# Side-chain swaps in a nanobody against a polymerase nucleotidyl transferase domain-containing protein

The target is a polymerase nucleotidyl transferase domain-containing protein from the TACK group.

Target sequence: MTENFNLKQRVAREAANLLYFGAEKEYKQAKNKAAQILGTNFLPSNLEVAVELDKIAEEKEGPTRRNRLICMRKEALQVMKLLREYKPLLIGSVWRGTIKVGSDIDIAVYTDEPEEIIEVLRNNGINVLKSNWANVNKRGETLESFHIYAQTEAKHSLEIVARKMEDYGKKRKCETFGDEIRGLKIKELEKVLQDNATQQFTPQ

Starting nanobody, numbered sequentially: DVQLVESGGGLVQPGGSLRLSCAASESIFKRYAMAWYRQGPGEQRELVAVIRRSGRIIYADSVKGRFTISRDNAKNMVYLLMSNLRPEDTAVYYCNRYLGAPWGQGTQVTVSS

Folding the sequences together gives this model.
């Protein structure tokens, strides 16, 4: 029990290292490679890997990580305010407070006219780099979304995911953390920035 | 590689008409709003008209009432019917998904007496 727990934790740490340094990009592949390196068949959960990844990011990036998170949250709020009529929701690592070097600002919006999002961004001086449709398969259901890739004034990568209006209110489960992707609405993000600007949102 | 082909340009007298055509790949045509743009000599590329998948149409003020954008969903084609052409309409005309890249070669329209 204890030996298998320690080995599983070591696999989680090694998988997190592979993800942090970019040797692997997907949790499944990182876990498999880490297990192979350590000579074991024990695979940790995605959550166990994500916990180790957060620890590694804190260790490697130090105090600048907190300042960068605050900056990214403030920039996200500015963008969300431009998009207020599209029900914006801050998601991803900036919502969770688990950023690392290279993390994007991720914002979900809801509209049946996704090109309008690009219009708003460009009209407000945000550099839009590319956009495309993508499909996400979840439990046999394909969800279509329009992805917009941009860069903030501080040069952070910005991804806006436009979803159909009919999908508003649909609950979404995080494959990594295993919880509901609640995100932060504009007023919730304002409160976070006022009360505890580096507050994390991860399963307890 | 090239997913958009413009055609139908040419030399025309003021007051004349032309119809531009754009053949688009199915992946672009069926998923995006489509648009015509133009770029005159020494000018920046500017929007001329947009036709959304919903059928909603927007025209630049400079062409309202003279130009008509349309789409043929069966053929994956977008058209721009230009009427009452003026010398200032002289430009290379480009078709693309609205707000997208990259660009095709375009088709030259020259309005001259």
């Amino acid at each position: 029990m204890t030996e298998n727990f320690n080995l599983k934790q070591r696999v989680a740490r090694e998988a997190a290292n592979l993800l942090y340094f970019g040797a692997e990009k997907e949790y499944k592949q990182a876990k498999n490679k880490a297990a192979q390196i350590l000579g074991t068949n024990f695979l940790p959960s995605n959550l166990e890997v994500a916990v180790e990844l957060d620890k590694i990011a804190e260790e490697k990036e130090g105090p600048t990580r907190r300042n960068r998170l605050i900056c990214m949250r403030k920039e996200a709020l500015q963008v969300m305010k431009l998009l207020r009529e599209y029900k914006p929701l801050l998601i991803g690592s900036v919502w969770r407070g688990t950023i690392k070097v290279g993390s994007d600002i991720d914002i979900a919006v809801y509209t049946d006219e996704p090109e309008e999002i690009i219009e708003v961004l460009r009209n407000n001086g945000i550099n839009v780099l590319k956009s495309n449709w993508a499909n996400v398969n979840k439990r046999g259901e394909t969800l279509e979304s329009f992805h917009i890739y941009a860069q903030t004034e501080a040069k952070h990568s910005l991804e806006i995911v436009a979803r159909k209006m009919e999908d508003y209110g649909k609950k979404r489960k995080c494959e990594t953390f295993g919880d509901e992707i609640r995100g932060l609405k504009i007023k919730e993000l304002e409160k976070v920035l006022q009360d505890n600007a580096t507050q994390q949102f991860t399963p307890q | 590689d090239v997913q958009l082909v413009e055609s139908g340009g040419g030399l025309v007298q003021p007051g004349g008409s032309l119809r531009l055509s754009c053949a688009a790949s199915e992946s672009i045509f069926k998923r995006y709003a489509m648009a015509w743009y133009r770029q005159g000599p020494g000018e920046q590329r500017e929007l001329v008209a947009v036709i959304r998948r919903s059928g909603r149409i927007i025209y630049a003020d400079s062409v309202k009432g003279r130009f008509t954008i349309s789409r043929d969903n069966a053929k994956n084609m977008v058209y721009l019917l230009m009427s009452n052409l003026r010398p200032e309409d002289t430009a290379v005309y480009y078709c693309n998904r609205y707000l997208g890249a990259p660009w095709g070669q375009g088709t030259q329209v020259t309005v001259s007496s």

All structures and binding outcomes here are computed predictions, not measurements.

## Trial 1: R to Y at position 31, A to M at 33, S to G at 54 and L to Y at 99

This combination is predicted to bind worse than the starting design, which remains the baseline. In the baseline, CDR1 residue R31 forms a salt bridge with target E144, lies against target W133 and hydrogen-bonds to it through the backbone. The binder's A33 backbone bonds to target E115, S54 in CDR2 grazes target E113, and L99 in CDR3 rests on target I118. Losing a charge and adding bulk could both matter, but the variant has no reliable placement and the swaps cannot be separated.

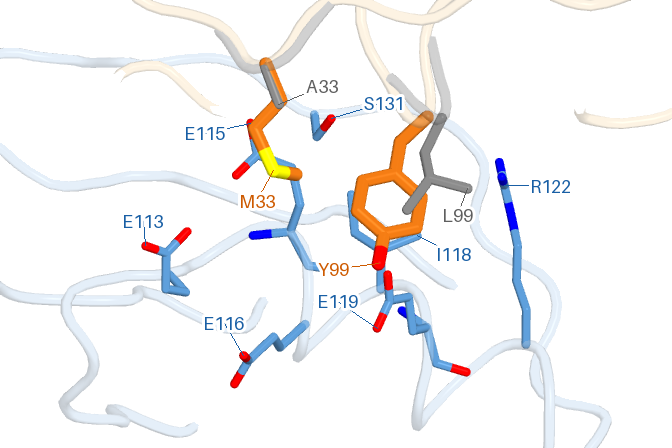
L to Y at position 99 and A to M at 33 on the earlier pose, near target E115, I118 and E119, with old side chains gray, new ones orange and target residues blue. These views use one predicted model apiece and draw its polar contacts as dashes; the discussion ignores those that don't recur across predictions.

## Trial 2: Y to L at position 32, A to I at 33, R to G at 53 and Y to P at 98

The variant ranks lower and is set aside. It removes the CDR1 ring of Y32, which lies against target W133 and F146, and the CDR3 ring of Y98, which covers target E115 and E119 and hydrogen-bonds to the latter. R53 in CDR2 only brushes the target. Lost aromatic packing is a plausible cause, although the modelled complex is too uncertain to confirm it.

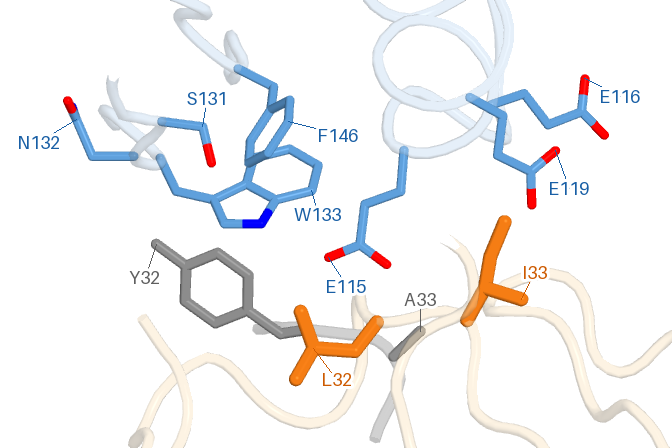
Y to L at position 32 and A to I at 33, with target E115, W133 and F146.

## Trial 3: R to Y at position 31, I to K at 58, L to G at 99 and A to G at 101

Predicted affinity decreases, so the baseline stands. The binder gives up the charge facing target E144 and the side chain touching target I118, while I58 in CDR2 and A101 in CDR3 have no stable contacts to lose. No dependable pose emerges to show which swap matters.

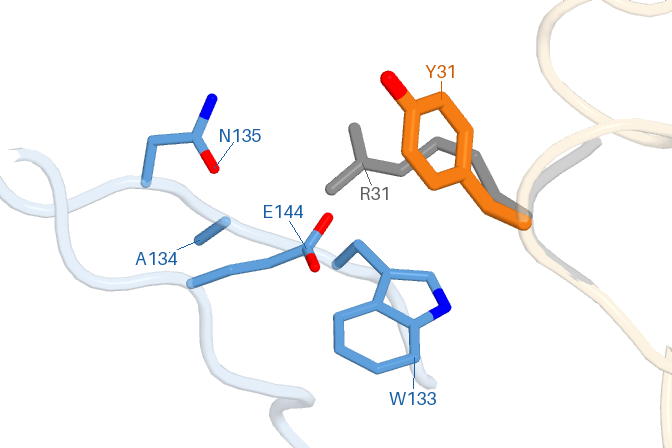
R to Y at position 31 on the earlier pose, near target W133 and E144.

## Trial 4: R to K at position 31, R to Y at 52, I to T at 57 and I to K at 58

These swaps are expected to enhance affinity, and together they become the baseline. Binder K31 keeps the arginine's contacts with target W133 and E144. In CDR2, R52's salt bridges with target E113 and E119 give way to Y52 packing on E113, while K58 takes over the pairing with E119. T57, like the isoleucine before it, makes no lasting contact.

Hydrogen bonds from binder Y32 and R97 to the backbone of target W133 and S131, respectively, are lost. A ring and a relocated charge may suit this acidic patch, but no single swap can be credited.

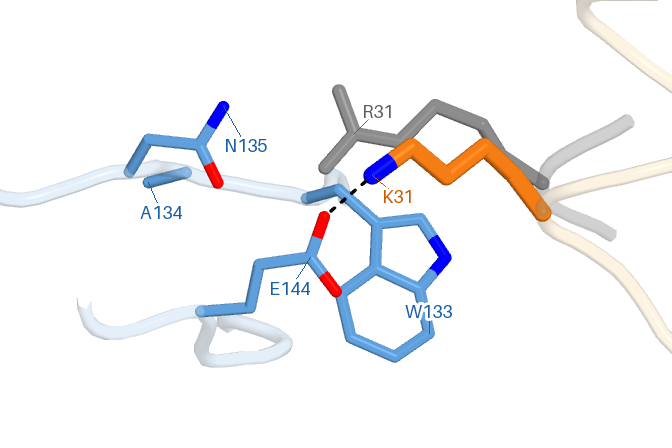
R to K at position 31, with target W133 and E144.

## Trial 5: Y to V at position 98

Predicted affinity is essentially unchanged, and the baseline keeps its tyrosine. Binder V98 loses the packing and hydrogen bond with target E119, but still touches target E115 and adds I118. The neighbouring binder L99 also reaches target K130. The new packing may offset the lost bond.

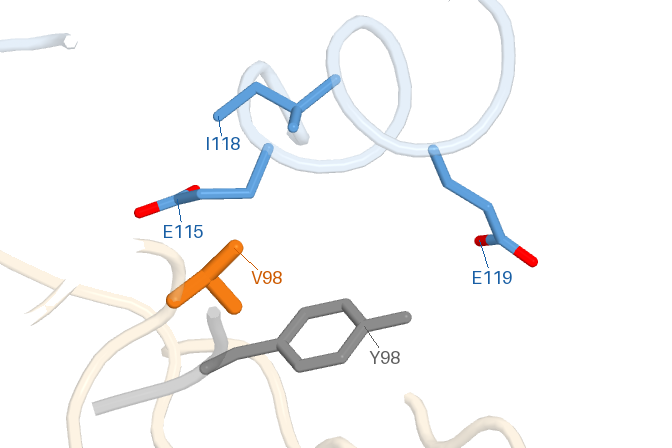
Y to V at position 98, with target E115, I118 and E119.

## Trial 6: F to L at position 29, K to F at 31, Y to R at 52 and L to P at 99

This set ranks far lower and is dropped. Binder F29 has no consistent contact, but the other swaps remove the charge paired with target E144, the ring on target E113 and the leucine on target I118. Proline may also constrain CDR3. With no credible pose, these explanations remain tentative.

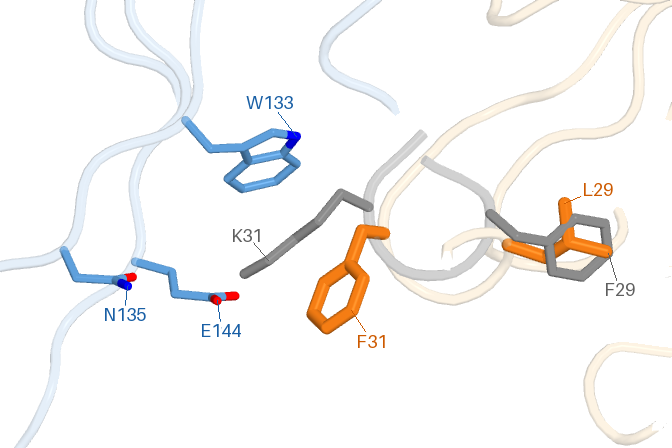
K to F at position 31 and F to L at 29 on the earlier pose, near target W133 and E144.

## Trial 7: Y to L at position 32, Y to H at 52, R to K at 56 and Y to R at 98

The variant is predicted to bind much worse, leaving the baseline in place. It replaces tyrosines that pack on both the target's aromatic residues and its glutamates. Lysine at CDR2 position 56 could in principle preserve the salt bridge with target E116, but the complex cannot be modelled with confidence. Extra positive charge evidently does not guarantee a fit to this acidic surface.

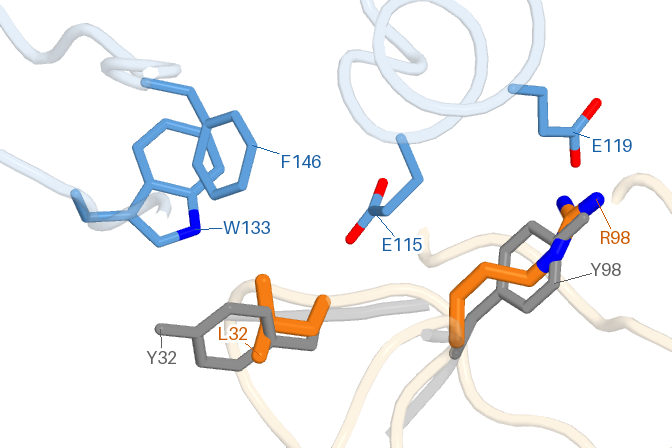
Y to R at position 98 and Y to L at 32 on the earlier pose, near target E115, E119, W133 and F146.

## Trial 8: A to K at position 33

This swap alone is expected to reduce affinity sharply and is not kept. Binder A33 sits close enough to target E115 to bond through its backbone, whereas the lysine variant finds no convincing pose. Despite the nearby glutamates, there is probably too little room for a long side chain.

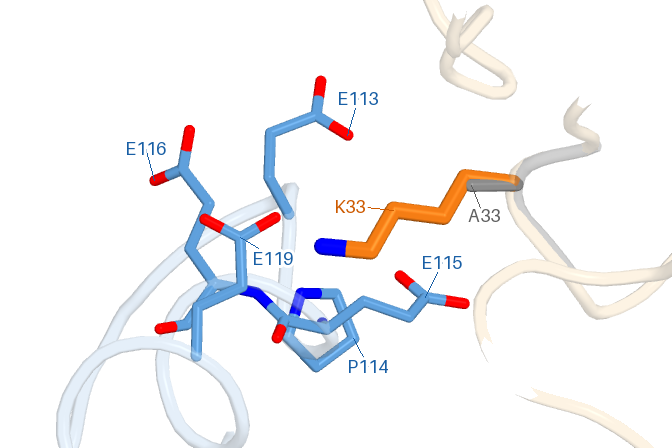
A to K at position 33 on the earlier pose, near target E113, E115 and E116.

## Trial 9: Y to I at position 32

Predicted affinity decreases steeply, so the tyrosine stays. Its flat ring lies against target W133 and F146, a fit that branched isoleucine probably cannot reproduce. The variant's placement is unreliable, but this reading also fits the earlier combinations carrying leucine here.

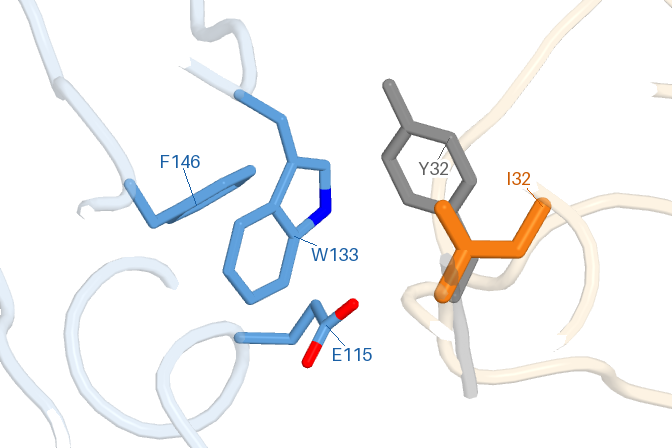
Y to I at position 32, with target W133 and F146.

## Trial 10: S to Y at position 54

The design ranks far higher and becomes the baseline. Binder S54, which by now hydrogen-bonds to target E113, gives way to a ring that packs on the adjacent loop residue D112. Binder R53 gains a salt bridge with target E144, and R97 in CDR3 bonds to target S131, including its backbone. The larger side chain may seat the binder so that these other contacts can form.

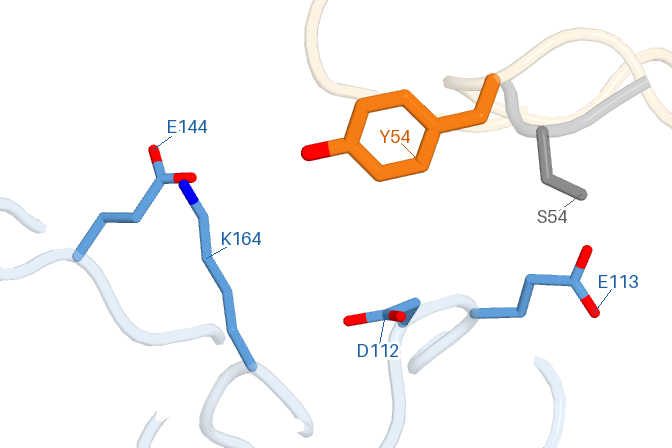
S to Y at position 54, with target D112, E113 and E144.

## Trial 11: K to L at position 58

This swap is predicted to bind far worse, and the lysine is retained. Its salt bridge with target E119 is replaced by a glancing leucine contact, and the binder shifts. Binder Y52 moves from target E113 and E116 to E115 and E119, while A33 stops packing on E115. The charge appears to hold CDR2 in register along the acidic helix.

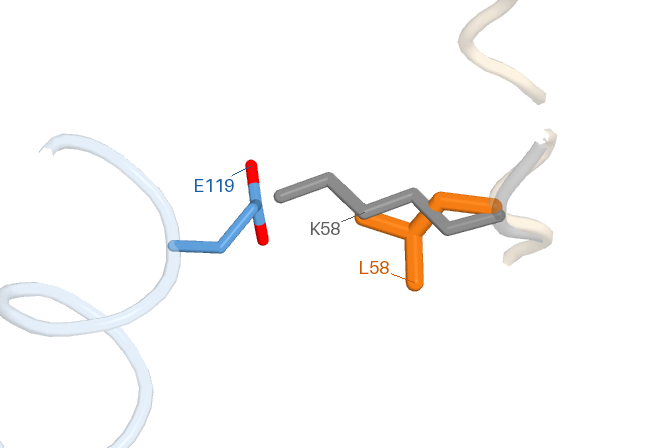
K to L at position 58, with the old binder laid onto the new pose beside target E119.

## Trial 12: L to F at position 99

Predicted affinity increases, and F99 is carried forward. Leucine packs on target I118 and E119 and bonds through its backbone to target R122. Phenylalanine loses that bond but extends the packing to R122. Its broad ring probably covers more of the helix, including the nonpolar stems of the charged side chains.

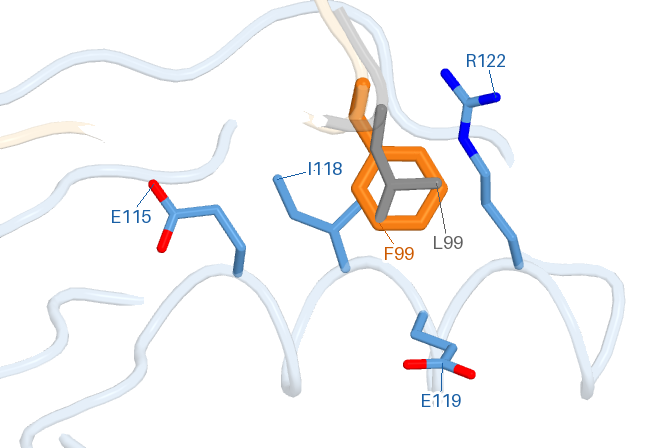
L to F at position 99, with target I118, E119 and R122.

## Trial 13: A to S at position 33, Y to R at 52, Y to F at 98 and F to L at 99

The combination is expected to reduce affinity greatly and is discarded. It alters the alanine against target E115 and removes the Y98 hydroxyl that can bond to target E119. It also undoes binder F99 and Y52, the latter now packing on target E113 and E116 and bonding to E116. The pose is too uncertain to apportion the loss.

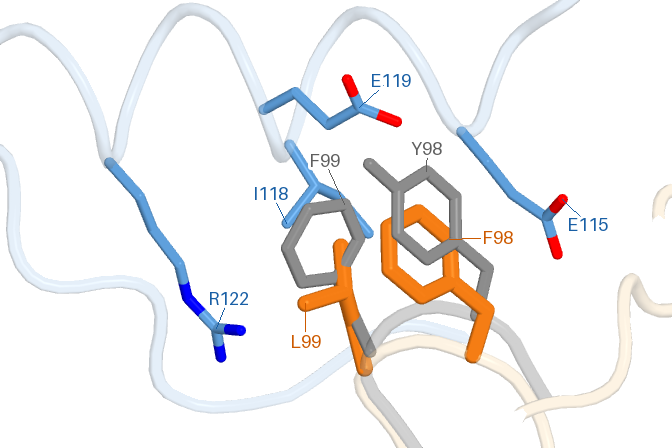
F to L at position 99 and Y to F at 98, with target E115, I118, E119 and R122.

## Trial 14: Y to G at position 52

Glycine ranks much lower, so the baseline is unchanged. Position 52 loses its hold on target E113 and E116. Nearby, binder Y54 leaves target D112, R56 stops packing on E113, and K58 loses a salt bridge with E116. Binder Y98 gains packing on target E119, apparently too little to compensate. The Y52 ring seems to support the surrounding CDR2 contacts.

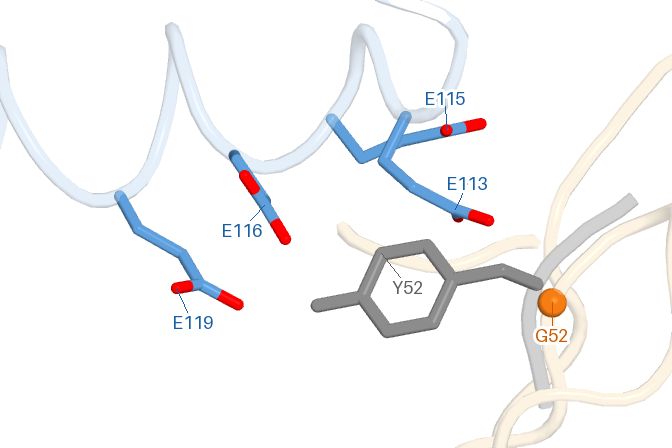
Y to G at position 52, with target E113 and E116.

## Trial 15: Y to K at position 54

The lysine variant is predicted to bind considerably worse and is not adopted. It trades packing on target D112 for a salt bridge with target E113. Binder Y52 leaves target E116 to bond with E119, which Y98 now also packs on, and the salt bridge from binder R53 to target E144 disappears. Together with the serine result, this suggests that the ring serves better here than a polar link to E113.

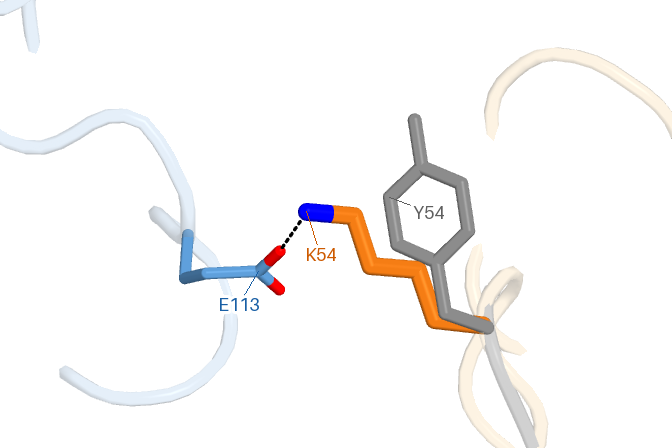
Y to K at position 54, with the old binder laid onto the new pose beside target E113.

## The final design and what the target favors

The best design comes from trial 12. It carries K31, Y52, Y54, T57, K58 and F99, has a confidently modelled interface and ranks far higher than the start.

Final sequence: DVQLVESGGGLVQPGGSLRLSCAASESIFKKYAMAWYRQGPGEQRELVAVIYRYGRTKYADSVKGRFTISRDNAKNMVYLLMSNLRPEDTAVYYCNRYFGAPWGQGTQVTVSS

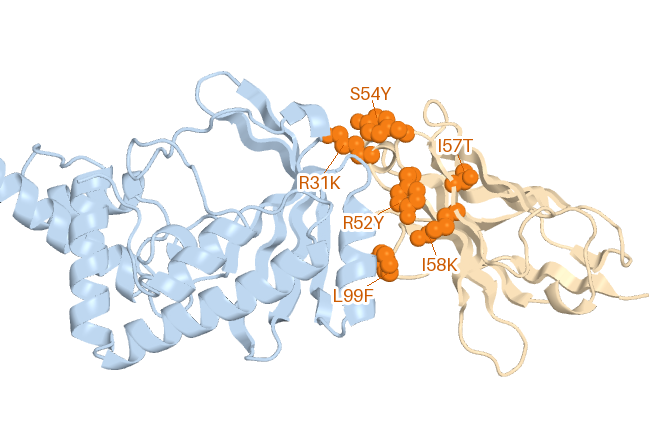
The final complex, with the target pale blue, the binder pale orange and side chains that differ from the start as orange spheres.

On the target's strands, the predictions favor a ring at binder position 32 against W133 and F146. Positive side chains at 31 and 53 pair with target E144, and binder R97 bonds to the backbone of target S131.

Along the acidic loop and helix, they favor rings alongside positive charges. Binder Y52 lies on target E113 and E116, Y54 on D112, and F99 across I118, E119 and R122. Binder R56 pairs with target E113 and E116, and K58 with E116 and E119. Position 33, close against target E115, appears to need a small residue, while position 98 accepts tyrosine or valine.

The predictions argue against removing the rings at 32, 52 or 54, neutralizing position 58, or placing lysine at 33 or 54 simply because acidic residues are nearby.